Substitutions in an antibody Fv against an mRNA interferase

The target, an mRNA interferase from Acidobacteriota: MSPLSLTRTFPHRGEICLVRLDKNRPALVISSNALNRHALDVCVVPLTSVEHRKFTLRVELPAGEGGLERRSWAKCDQVTTLEKALLRYPPLGRLSSATLARVESAIKTALELP

The starting Fv, with its heavy (HC) and light (LC) chains each numbered sequentially: VH: QVQLQESGPGLVKPSETLSLTCTVSGFSLKNLNIHWVRQAPGKGLEWLGVISTDGYTNYNTPFTSRLTISVDTSKNQFSLKLSSVTAADTAVYYCARDRYHAFLHWGQGTLVTVSS VL: EIVLTQSPDFQSVTPKEKVTITCRASQSVDFFLHWYQQKPDQSPKLLIKHATELVSGIPSRFSGSGSGTDFTLTINSLEAEDAATYYCQQEFPPQPTFGQGTKLEIK

Co-folded model of the target and the binder:
Amino acid sequence: MSPLSLTRTFPHRGEICLVRLDKNRPALVISSNALNRHALDVCVVPLTSVEHRKFTLRVELPAGEGGLERRSWAKCDQVTTLEKALLRYPPLGRLSSATLARVESAIKTALELP
Amino acid sequence: QVQLQESGPGLVKPSETLSLTCTVSGFSLKNLNIHWVRQAPGKGLEWLGVISTDGYTNYNTPFTSRLTISVDTSKNQFSLKLSSVTAADTAVYYCARDRYHAFLHWGQGTLVTVSS
Amino acid sequence: EIVLTQSPDFQSVTPKEKVTITCRASQSVDFFLHWYQQKPDQSPKLLIKHATELVSGIPSRFSGSGSGTDFTLTINSLEAEDAATYYCQQEFPPQPTFGQGTKLEIK
């Protein structure tokens, strides 16, 4: 039996997955792996390829980062809960630890966490 | 430019293990999803499985007991092993790289014949 | 498993005519449907992704339409080099599948 999304695979923190919305859109998985393994939902940071110069809570992801084809921004003020079933596998890739740390810092700012 | 090349033996005896290698070249290879697809002579395309460089794997259901797909990222090589082969496993075997889940880059394919 | 059924299995066609190939999915795949061309002794080549998006470098005479369960590949003004077998492929979880193929030959 193939180990699909139920027994051997779950989205991992730091992965970029396509999400089934109005079209296939990339999103960054940010919830802990304990939640990602056991819960029905995950937390993601939506990505956009549209630059918004006035948003300081957007982290730039260079083209190629995490498997992305084009330069993108993580919308760190828009952390969103989604059903795991909306995530499409395989993931596009995983962010570098340095880039993920910048996203984490922006989320902390957006949520006023220490 | 991404390039893929399959290699392996052209002839395998029944009940033995078919082993193939897909060598990938191009720019950054850290975030790759490599699929294996086969095509029996005169027949259509059959998806076998996928592996990501992150270790995600998924195998087509009928093959789960016989198929192993693996990666060696230091060599940019992806491997397929199919055990207990029969004549029904005679096919051209392709490796393909997806981009956003569409198979954009394909190897040239390698024919494997299962025969006594 | 999502089964993709193509029509027709085979078609003999005249150059410069419009050709339509259909793909029907056994359940909705939304827009997660791709089209490939395979010429004799060659690897498949991606033509259309996500039902309607023409891949860079593919001639504009190729177009795709549809969503859900019913999809169409159209070749406007067929050229001799378009003689090939065409496959649809869905990516919907848990596993991708291919249609059985449609072979086009030139009269």

Nothing here was measured at the bench; the structures and outcomes are all computed predictions.

1. With HC N33L in place, the binder was predicted to underperform the starting Fv, our first baseline. The substitution replaced a polar amide in CDR-H1 with a similarly sized hydrocarbon that cannot hydrogen-bond. Neither Fv could be placed reliably on the target, so no particular contact explained the loss, and the asparagine stayed.

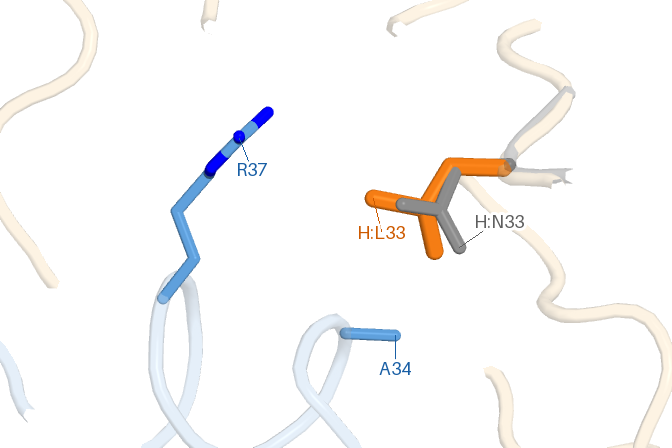
HC N33L near target A34 and R37, with the old binder superposed on the new pose, the old side chain gray, the new one orange and target residues blue. These views use one predicted model apiece and draw its polar contacts as dashes; the text goes by what most predictions agree on, which may be fewer bonds.

2. LC D30T probably left the binder holding the target less tightly, according to the prediction. Threonine removed a negative charge from CDR-L1 and added a branch next to the backbone. The binding mode was uncertain before and after, so I could not tell which mattered. The aspartate was retained.

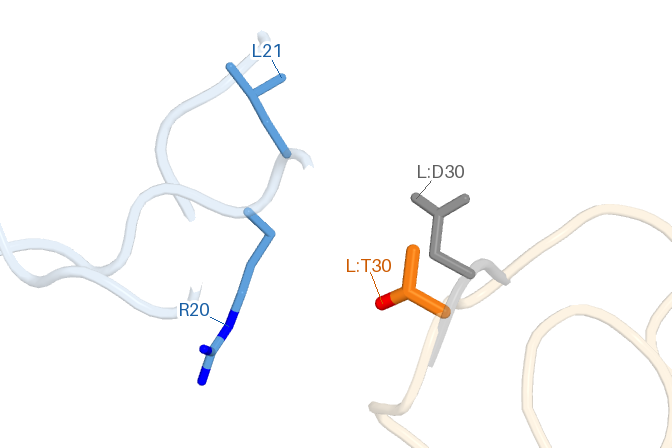
LC D30T, shown with target R20 and L21.

3. For HC Y100A, the computed consequence for complex formation was a loss. Alanine stripped this CDR-H3 position of its aromatic ring and hydroxyl, leaving much less surface to bury, but there was no dependable pose to show what it might have been buried against. The baseline stood.

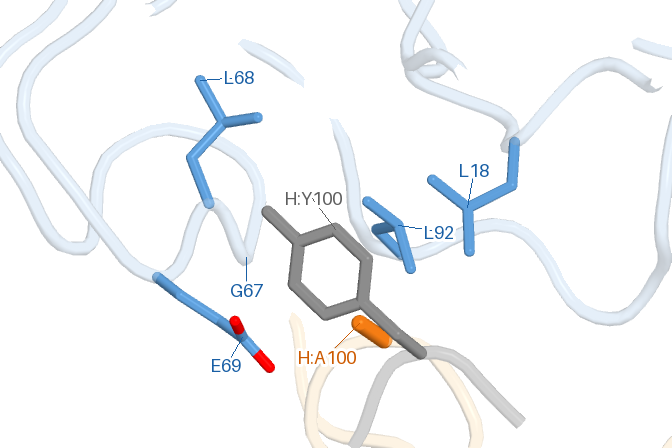
HC Y100A, with target L18, G67, L68, E69 and L92.

4. Predicted affinity after HC Y59L/Y100H stood below that of the baseline. A CDR-H2 tyrosine became aliphatic, while the CDR-H3 tyrosine became a smaller, more polar ring. With both changed at once and the complex still poorly defined, neither could be blamed, and both were dropped.

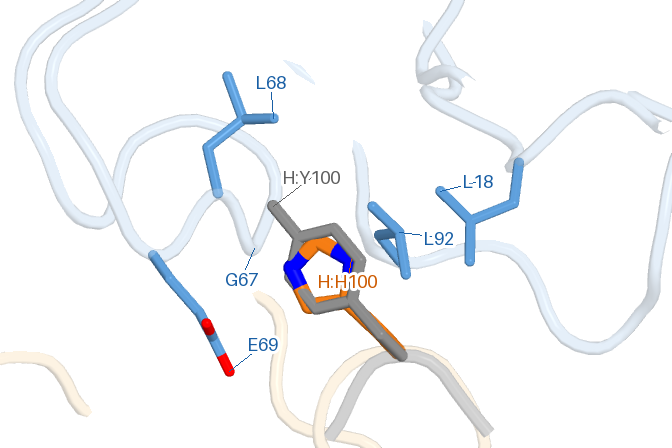
HC Y100H, with target L18, G67, L68, E69 and L92.

5. The HC Y100N variant's modelled affinity seemed lower than the baseline's. Asparagine can still hydrogen-bond, but lacks the reach and flat hydrophobic face of tyrosine. That suggested polarity alone was not enough here, although no trustworthy structure backed the inference. The tyrosine stayed.

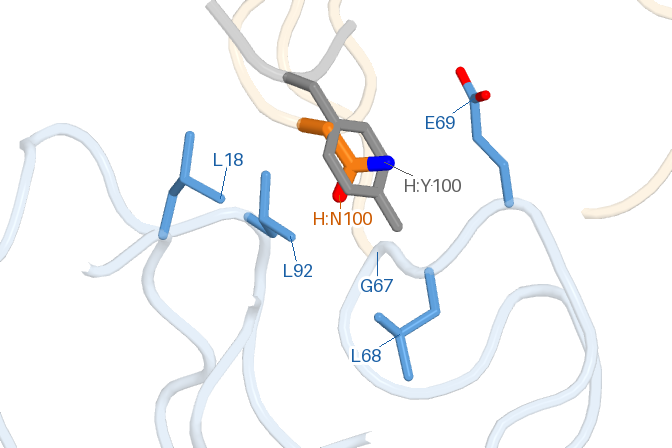
HC Y100N, alongside target L18, G67, L68, E69 and L92.

6. Carrying HC Y59L/LC D30S, the binder appeared in the calculation to fall short of the baseline. This design gave up a ring in CDR-H2 and a carboxylate in CDR-L1. Its position on the target was again too uncertain to interpret, and the starting Fv remained the baseline.

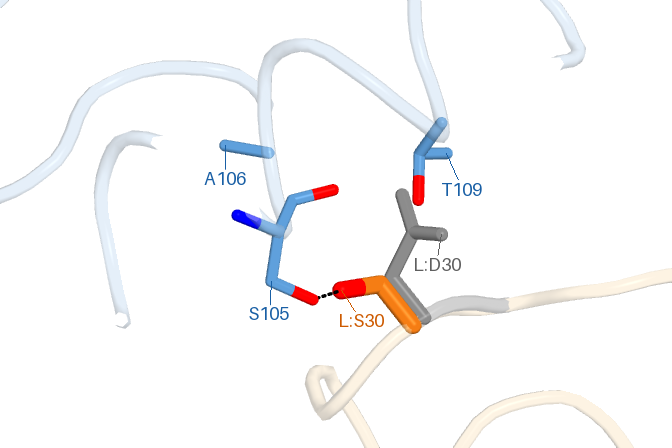
LC D30S near target S105, A106 and T109, with the old binder superposed on the new pose.

7. LC P93S was predicted to leave the binder gripping the target far more tightly. The complex now had a well-defined pose, yet the new serine in CDR-L3 made no consistent contact with the target. The benefit was therefore presumably indirect. Proline restricts the backbone and has no amide hydrogen, so replacing it may have let the loop present its neighboring residues more favorably. This design became the baseline.

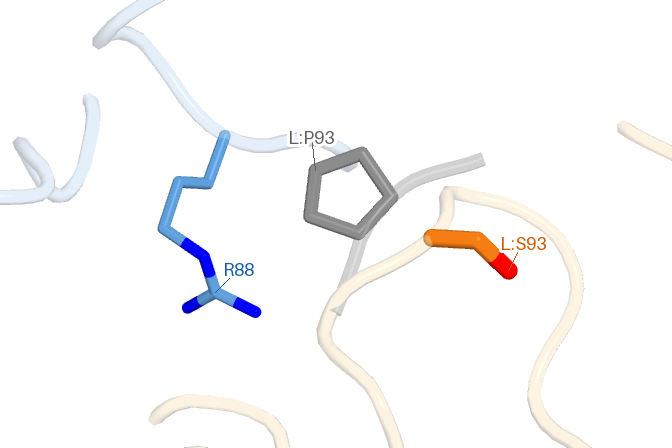
LC P93S, shown with target R88.

8. On the new baseline, HC Y100N brought a large predicted loss in complex formation. The tyrosine had lain against target L18, E69 and L92 and hydrogen-bonded to the E69 backbone. With asparagine, the Fv no longer settled into a reliable pose. A short amide probably could not cover the leucines while also reaching that backbone, and the substitution was discarded.

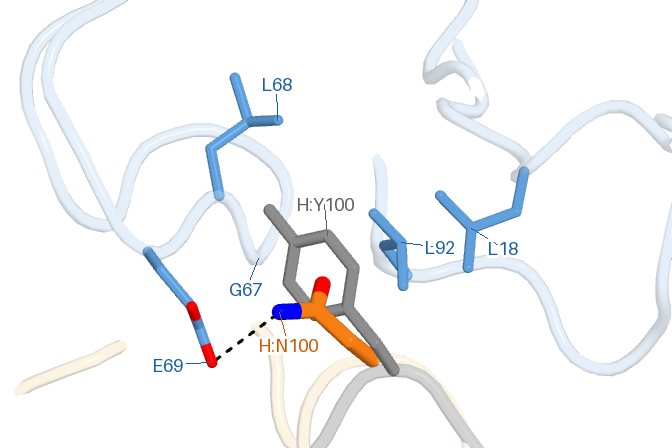
HC Y100N in the LC P93S background, with target L18, G67, L68, E69 and L92.

9. Computed affinity after HC N33W stood far below that of the baseline. The asparagine had fitted against target P90 and made a hydrogen bond to the main chain of P91, whereas the tryptophan variant could not be placed with confidence. An indole is likely too bulky for so close an approach. Leucine had also fared worse in design 1, hinting that the amide mattered as well as the size. HC N33 was kept.

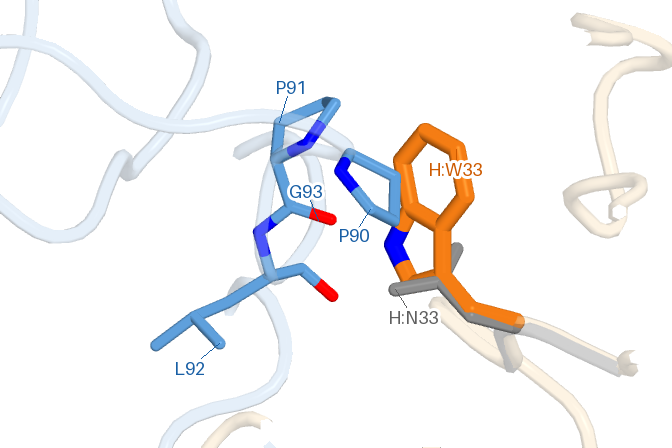
HC N33W superposed on the earlier design's pose, with target P90, P91, L92 and G93.

10. The HC N58S variant's predicted affinity was seemingly about the same as the baseline's. In CDR-H2, the asparagine had both packed against and hydrogen-bonded to target T7, which the shorter serine only grazed. However, the backbone of neighboring HC T57 picked up a hydrogen bond to the same threonine, which may have compensated. The substitution was not carried forward.

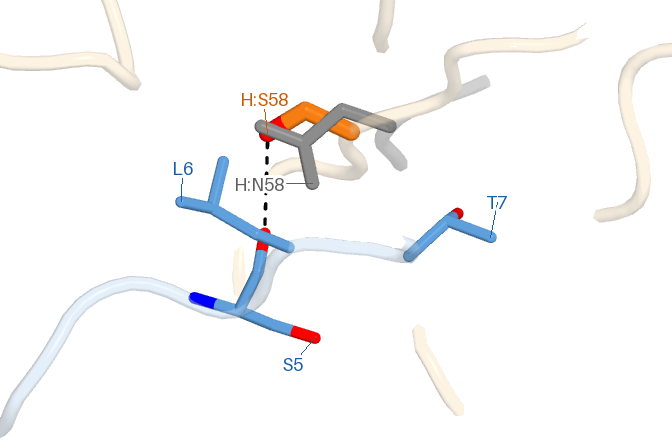
HC N58S, beside target S5, L6 and T7.

11. With HC Y100A in place, the binder was expected to underperform the baseline by a wide margin. A methyl group could replace neither the ring's packing against target L18, E69 and L92 nor its reach toward the E69 backbone, and the pose became uncertain. Since a small nonpolar residue did as poorly as a small polar one, I inferred that this site favored the full tyrosine, which stayed.

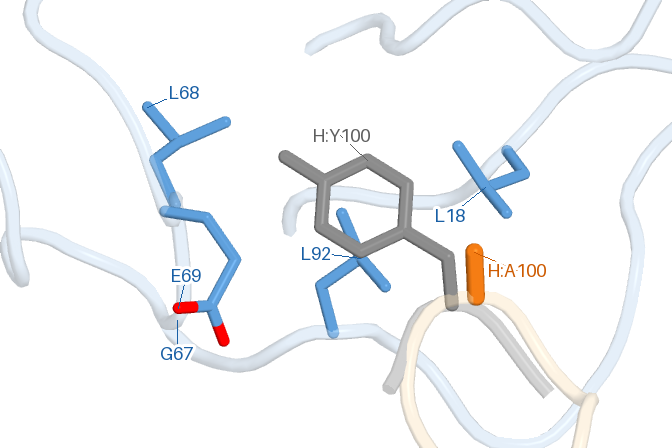
HC Y100A in the LC P93S background, with target L18, G67, L68, E69 and L92.

12. LC E91S probably tightened binding, judging by the prediction. The CDR-L3 glutamate had formed a salt bridge with target R88 and hydrogen-bonded to it through its own backbone, while the serine merely brushed target Y89. But the pose shifted: LC F92 now packed against target R88 and LC D30 against target R20, while HC Y59 lost its packing with target S5, and LC F31 with target D22 and K23. The smaller side chain may have allowed a better overall fit, worth more than an ion pair that must pay to shed its water. LC E91S joined LC P93S in the baseline.

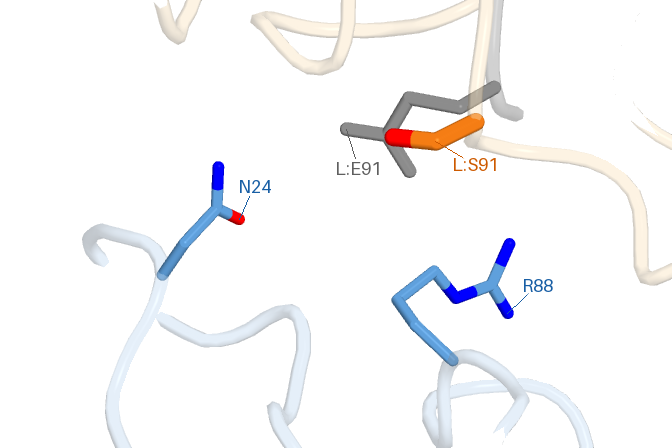
LC E91S, shown with target N24 and R88.

13. HC Y59T made no appreciable difference to modelled complex formation. Tyrosine and threonine alike made only glancing contact with target T7, so in this pose the ring apparently contributed little that could be lost. The baseline was left as it was.

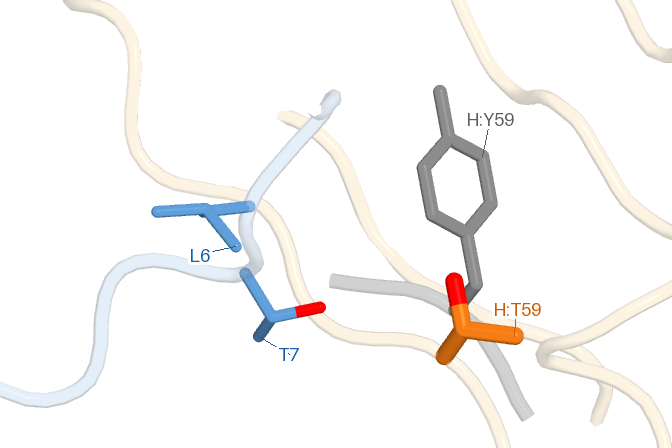
HC Y59T, beside target L6 and T7.

14. Expected affinity after HC Y100I/LC D30Q fell far below that of the baseline. HC Y100 had nestled against target L18, L68, E69 and L92 while bonding to the E69 backbone, and LC D30 had packed and formed a salt bridge with target R20. The variant had no reliable pose. Isoleucine is hydrophobic but lacks the ring and hydroxyl, and glutamine is polar but uncharged, so either could have contributed. Neither was kept.

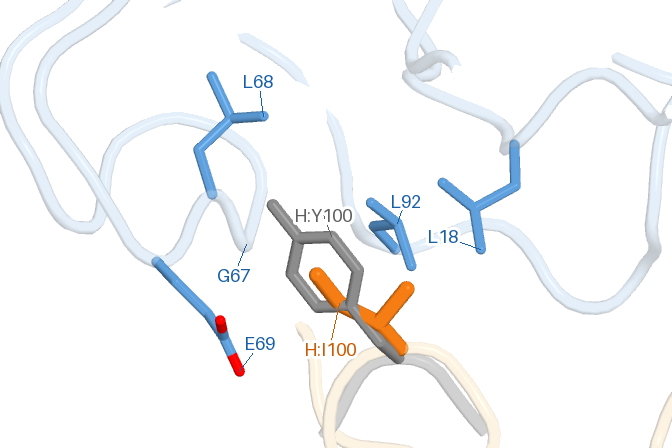
HC Y100I, with target L18, G67, L68, E69 and L92.

15. The HC D54Y/Y59F variant's computed affinity appeared higher than the baseline's. In CDR-H2, D54 had made a salt bridge with target R94, but also sat close to the like-charged target E15. The tyrosine replacing it packed against target E15, P91, G93 and R94 and hydrogen-bonded to the P91 backbone. Meanwhile, HC position 59 went from skimming target T7 to having no persistent contact. Relief of repulsion and added packing at position 54 offered a plausible explanation, but neither substitution was tried alone, so the gain belonged to the pair. Both entered the baseline.

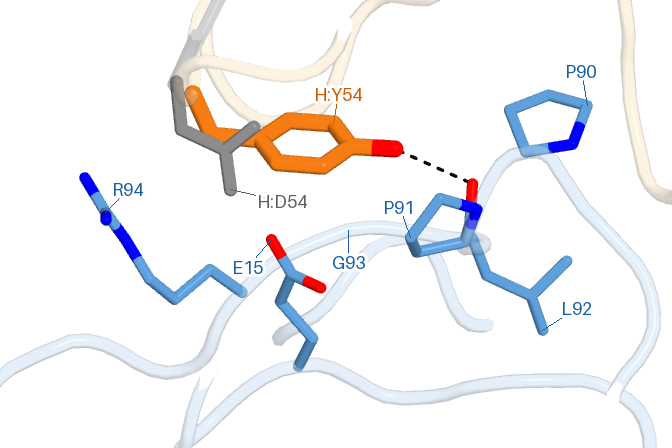
HC D54Y, with target E15, P90, P91, L92, G93 and R94.

16. With HC Y100G/LC F92Y in place, the binder was predicted to bind less well than the baseline. Glycine kept only faint contact with target L18, E69 and L92, losing the tyrosine's packing there and on L68, along with its hydrogen bond to the E69 backbone. HC H35 also stopped packing against target P90. LC Y92 behaved like the phenylalanine, lying against target R88 and bonding to it through its own main chain. The contacts pointed toward the glycine, although this design did not isolate it. Both substitutions were set aside.

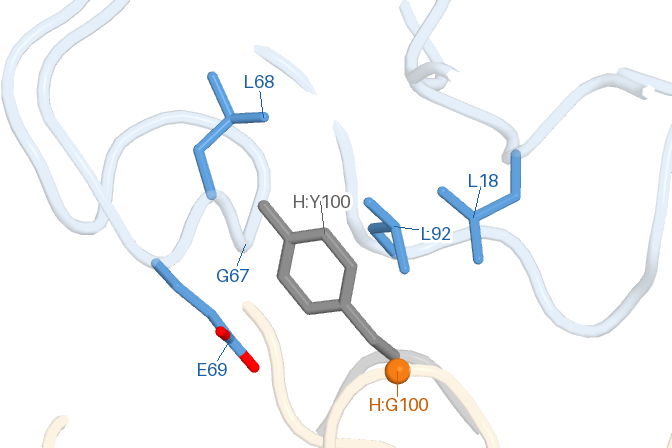
HC Y100G, with target L18, G67, L68, E69 and L92.

17. In the prediction, HC G55R/LC D30L probably left the binder less tightly bound. Arginine in CDR-H2 made only marginal contact with target R8, just as glycine had. Leucine in CDR-L1 gave up the salt bridge to target R20 and found no stable contact in return. Losing that charge pair would fit the other designs that replaced LC D30, but giving up a flexible glycine or bringing a positive charge near target R8 could also have hurt. The baseline was retained.

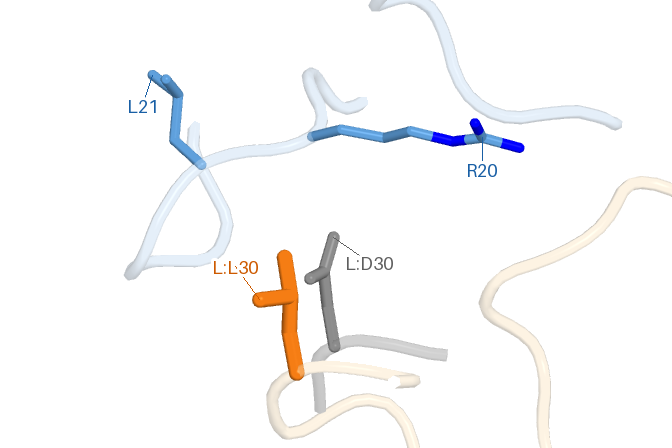
LC D30L, shown with target R20 and L21.

The best overall was design 15, which carried HC D54Y/Y59F and LC E91S/P93S. It had a confidently modelled interface and was predicted to bind far better than the starting Fv.

Its sequence: VH: QVQLQESGPGLVKPSETLSLTCTVSGFSLKNLNIHWVRQAPGKGLEWLGVISTYGYTNFNTPFTSRLTISVDTSKNQFSLKLSSVTAADTAVYYCARDRYHAFLHWGQGTLVTVSS VL: EIVLTQSPDFQSVTPKEKVTITCRASQSVDFFLHWYQQKPDQSPKLLIKHATELVSGIPSRFSGSGSGTDFTLTINSLEAEDAATYYCQQSFSPQPTFGQGTKLEIK

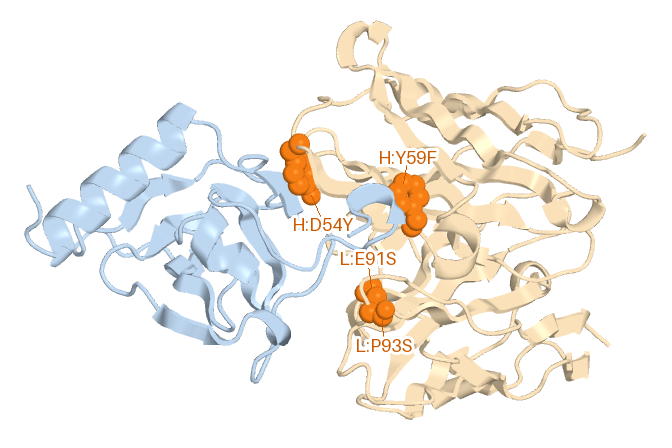
The whole final complex, with the target pale blue, the binder pale orange and the side chains that differ from the start as orange spheres.

Against this target, the predictions favored a binder that covered the stretch from R88 to R94 and the patch formed by L18, L68, E69 and L92. The clearest preference was for tyrosine at HC 100, which combined packing on that patch with a hydrogen bond to the target backbone; every design that replaced it fared worse. The compact amide of HC N33 suited the backbone of target P91. A neutral aromatic at HC 54, tried only alongside HC Y59F, appeared to suit the mixed charges of target E15 and R94. In the light chain, the predictions favored serines at 91 and 93, probably for their effect on loop shape and fit, and an aspartate at 30 opposite target R20.

Other positions carried the modelled interface without being varied on their own. HC H35, Y56 and H101 gathered around target P90, and HC N31 bonded to the backbone of target R94. LC F32 and F92 lay against target R88, LC P94 met target Y89, and the positive charges of HC R99 and LC K49 paired with target E69. Near target T7 there was more latitude, with serine tolerated at HC 58 and threonine at HC 59.

The predictions argued against smaller residues at HC 100, leucine or tryptophan at HC 33, proline at LC 93 and loss of the charge at LC 30. They also cautioned against preserving every salt bridge, since the designs that gave up those at LC 91 and HC 54 gained packing and were expected to bind better.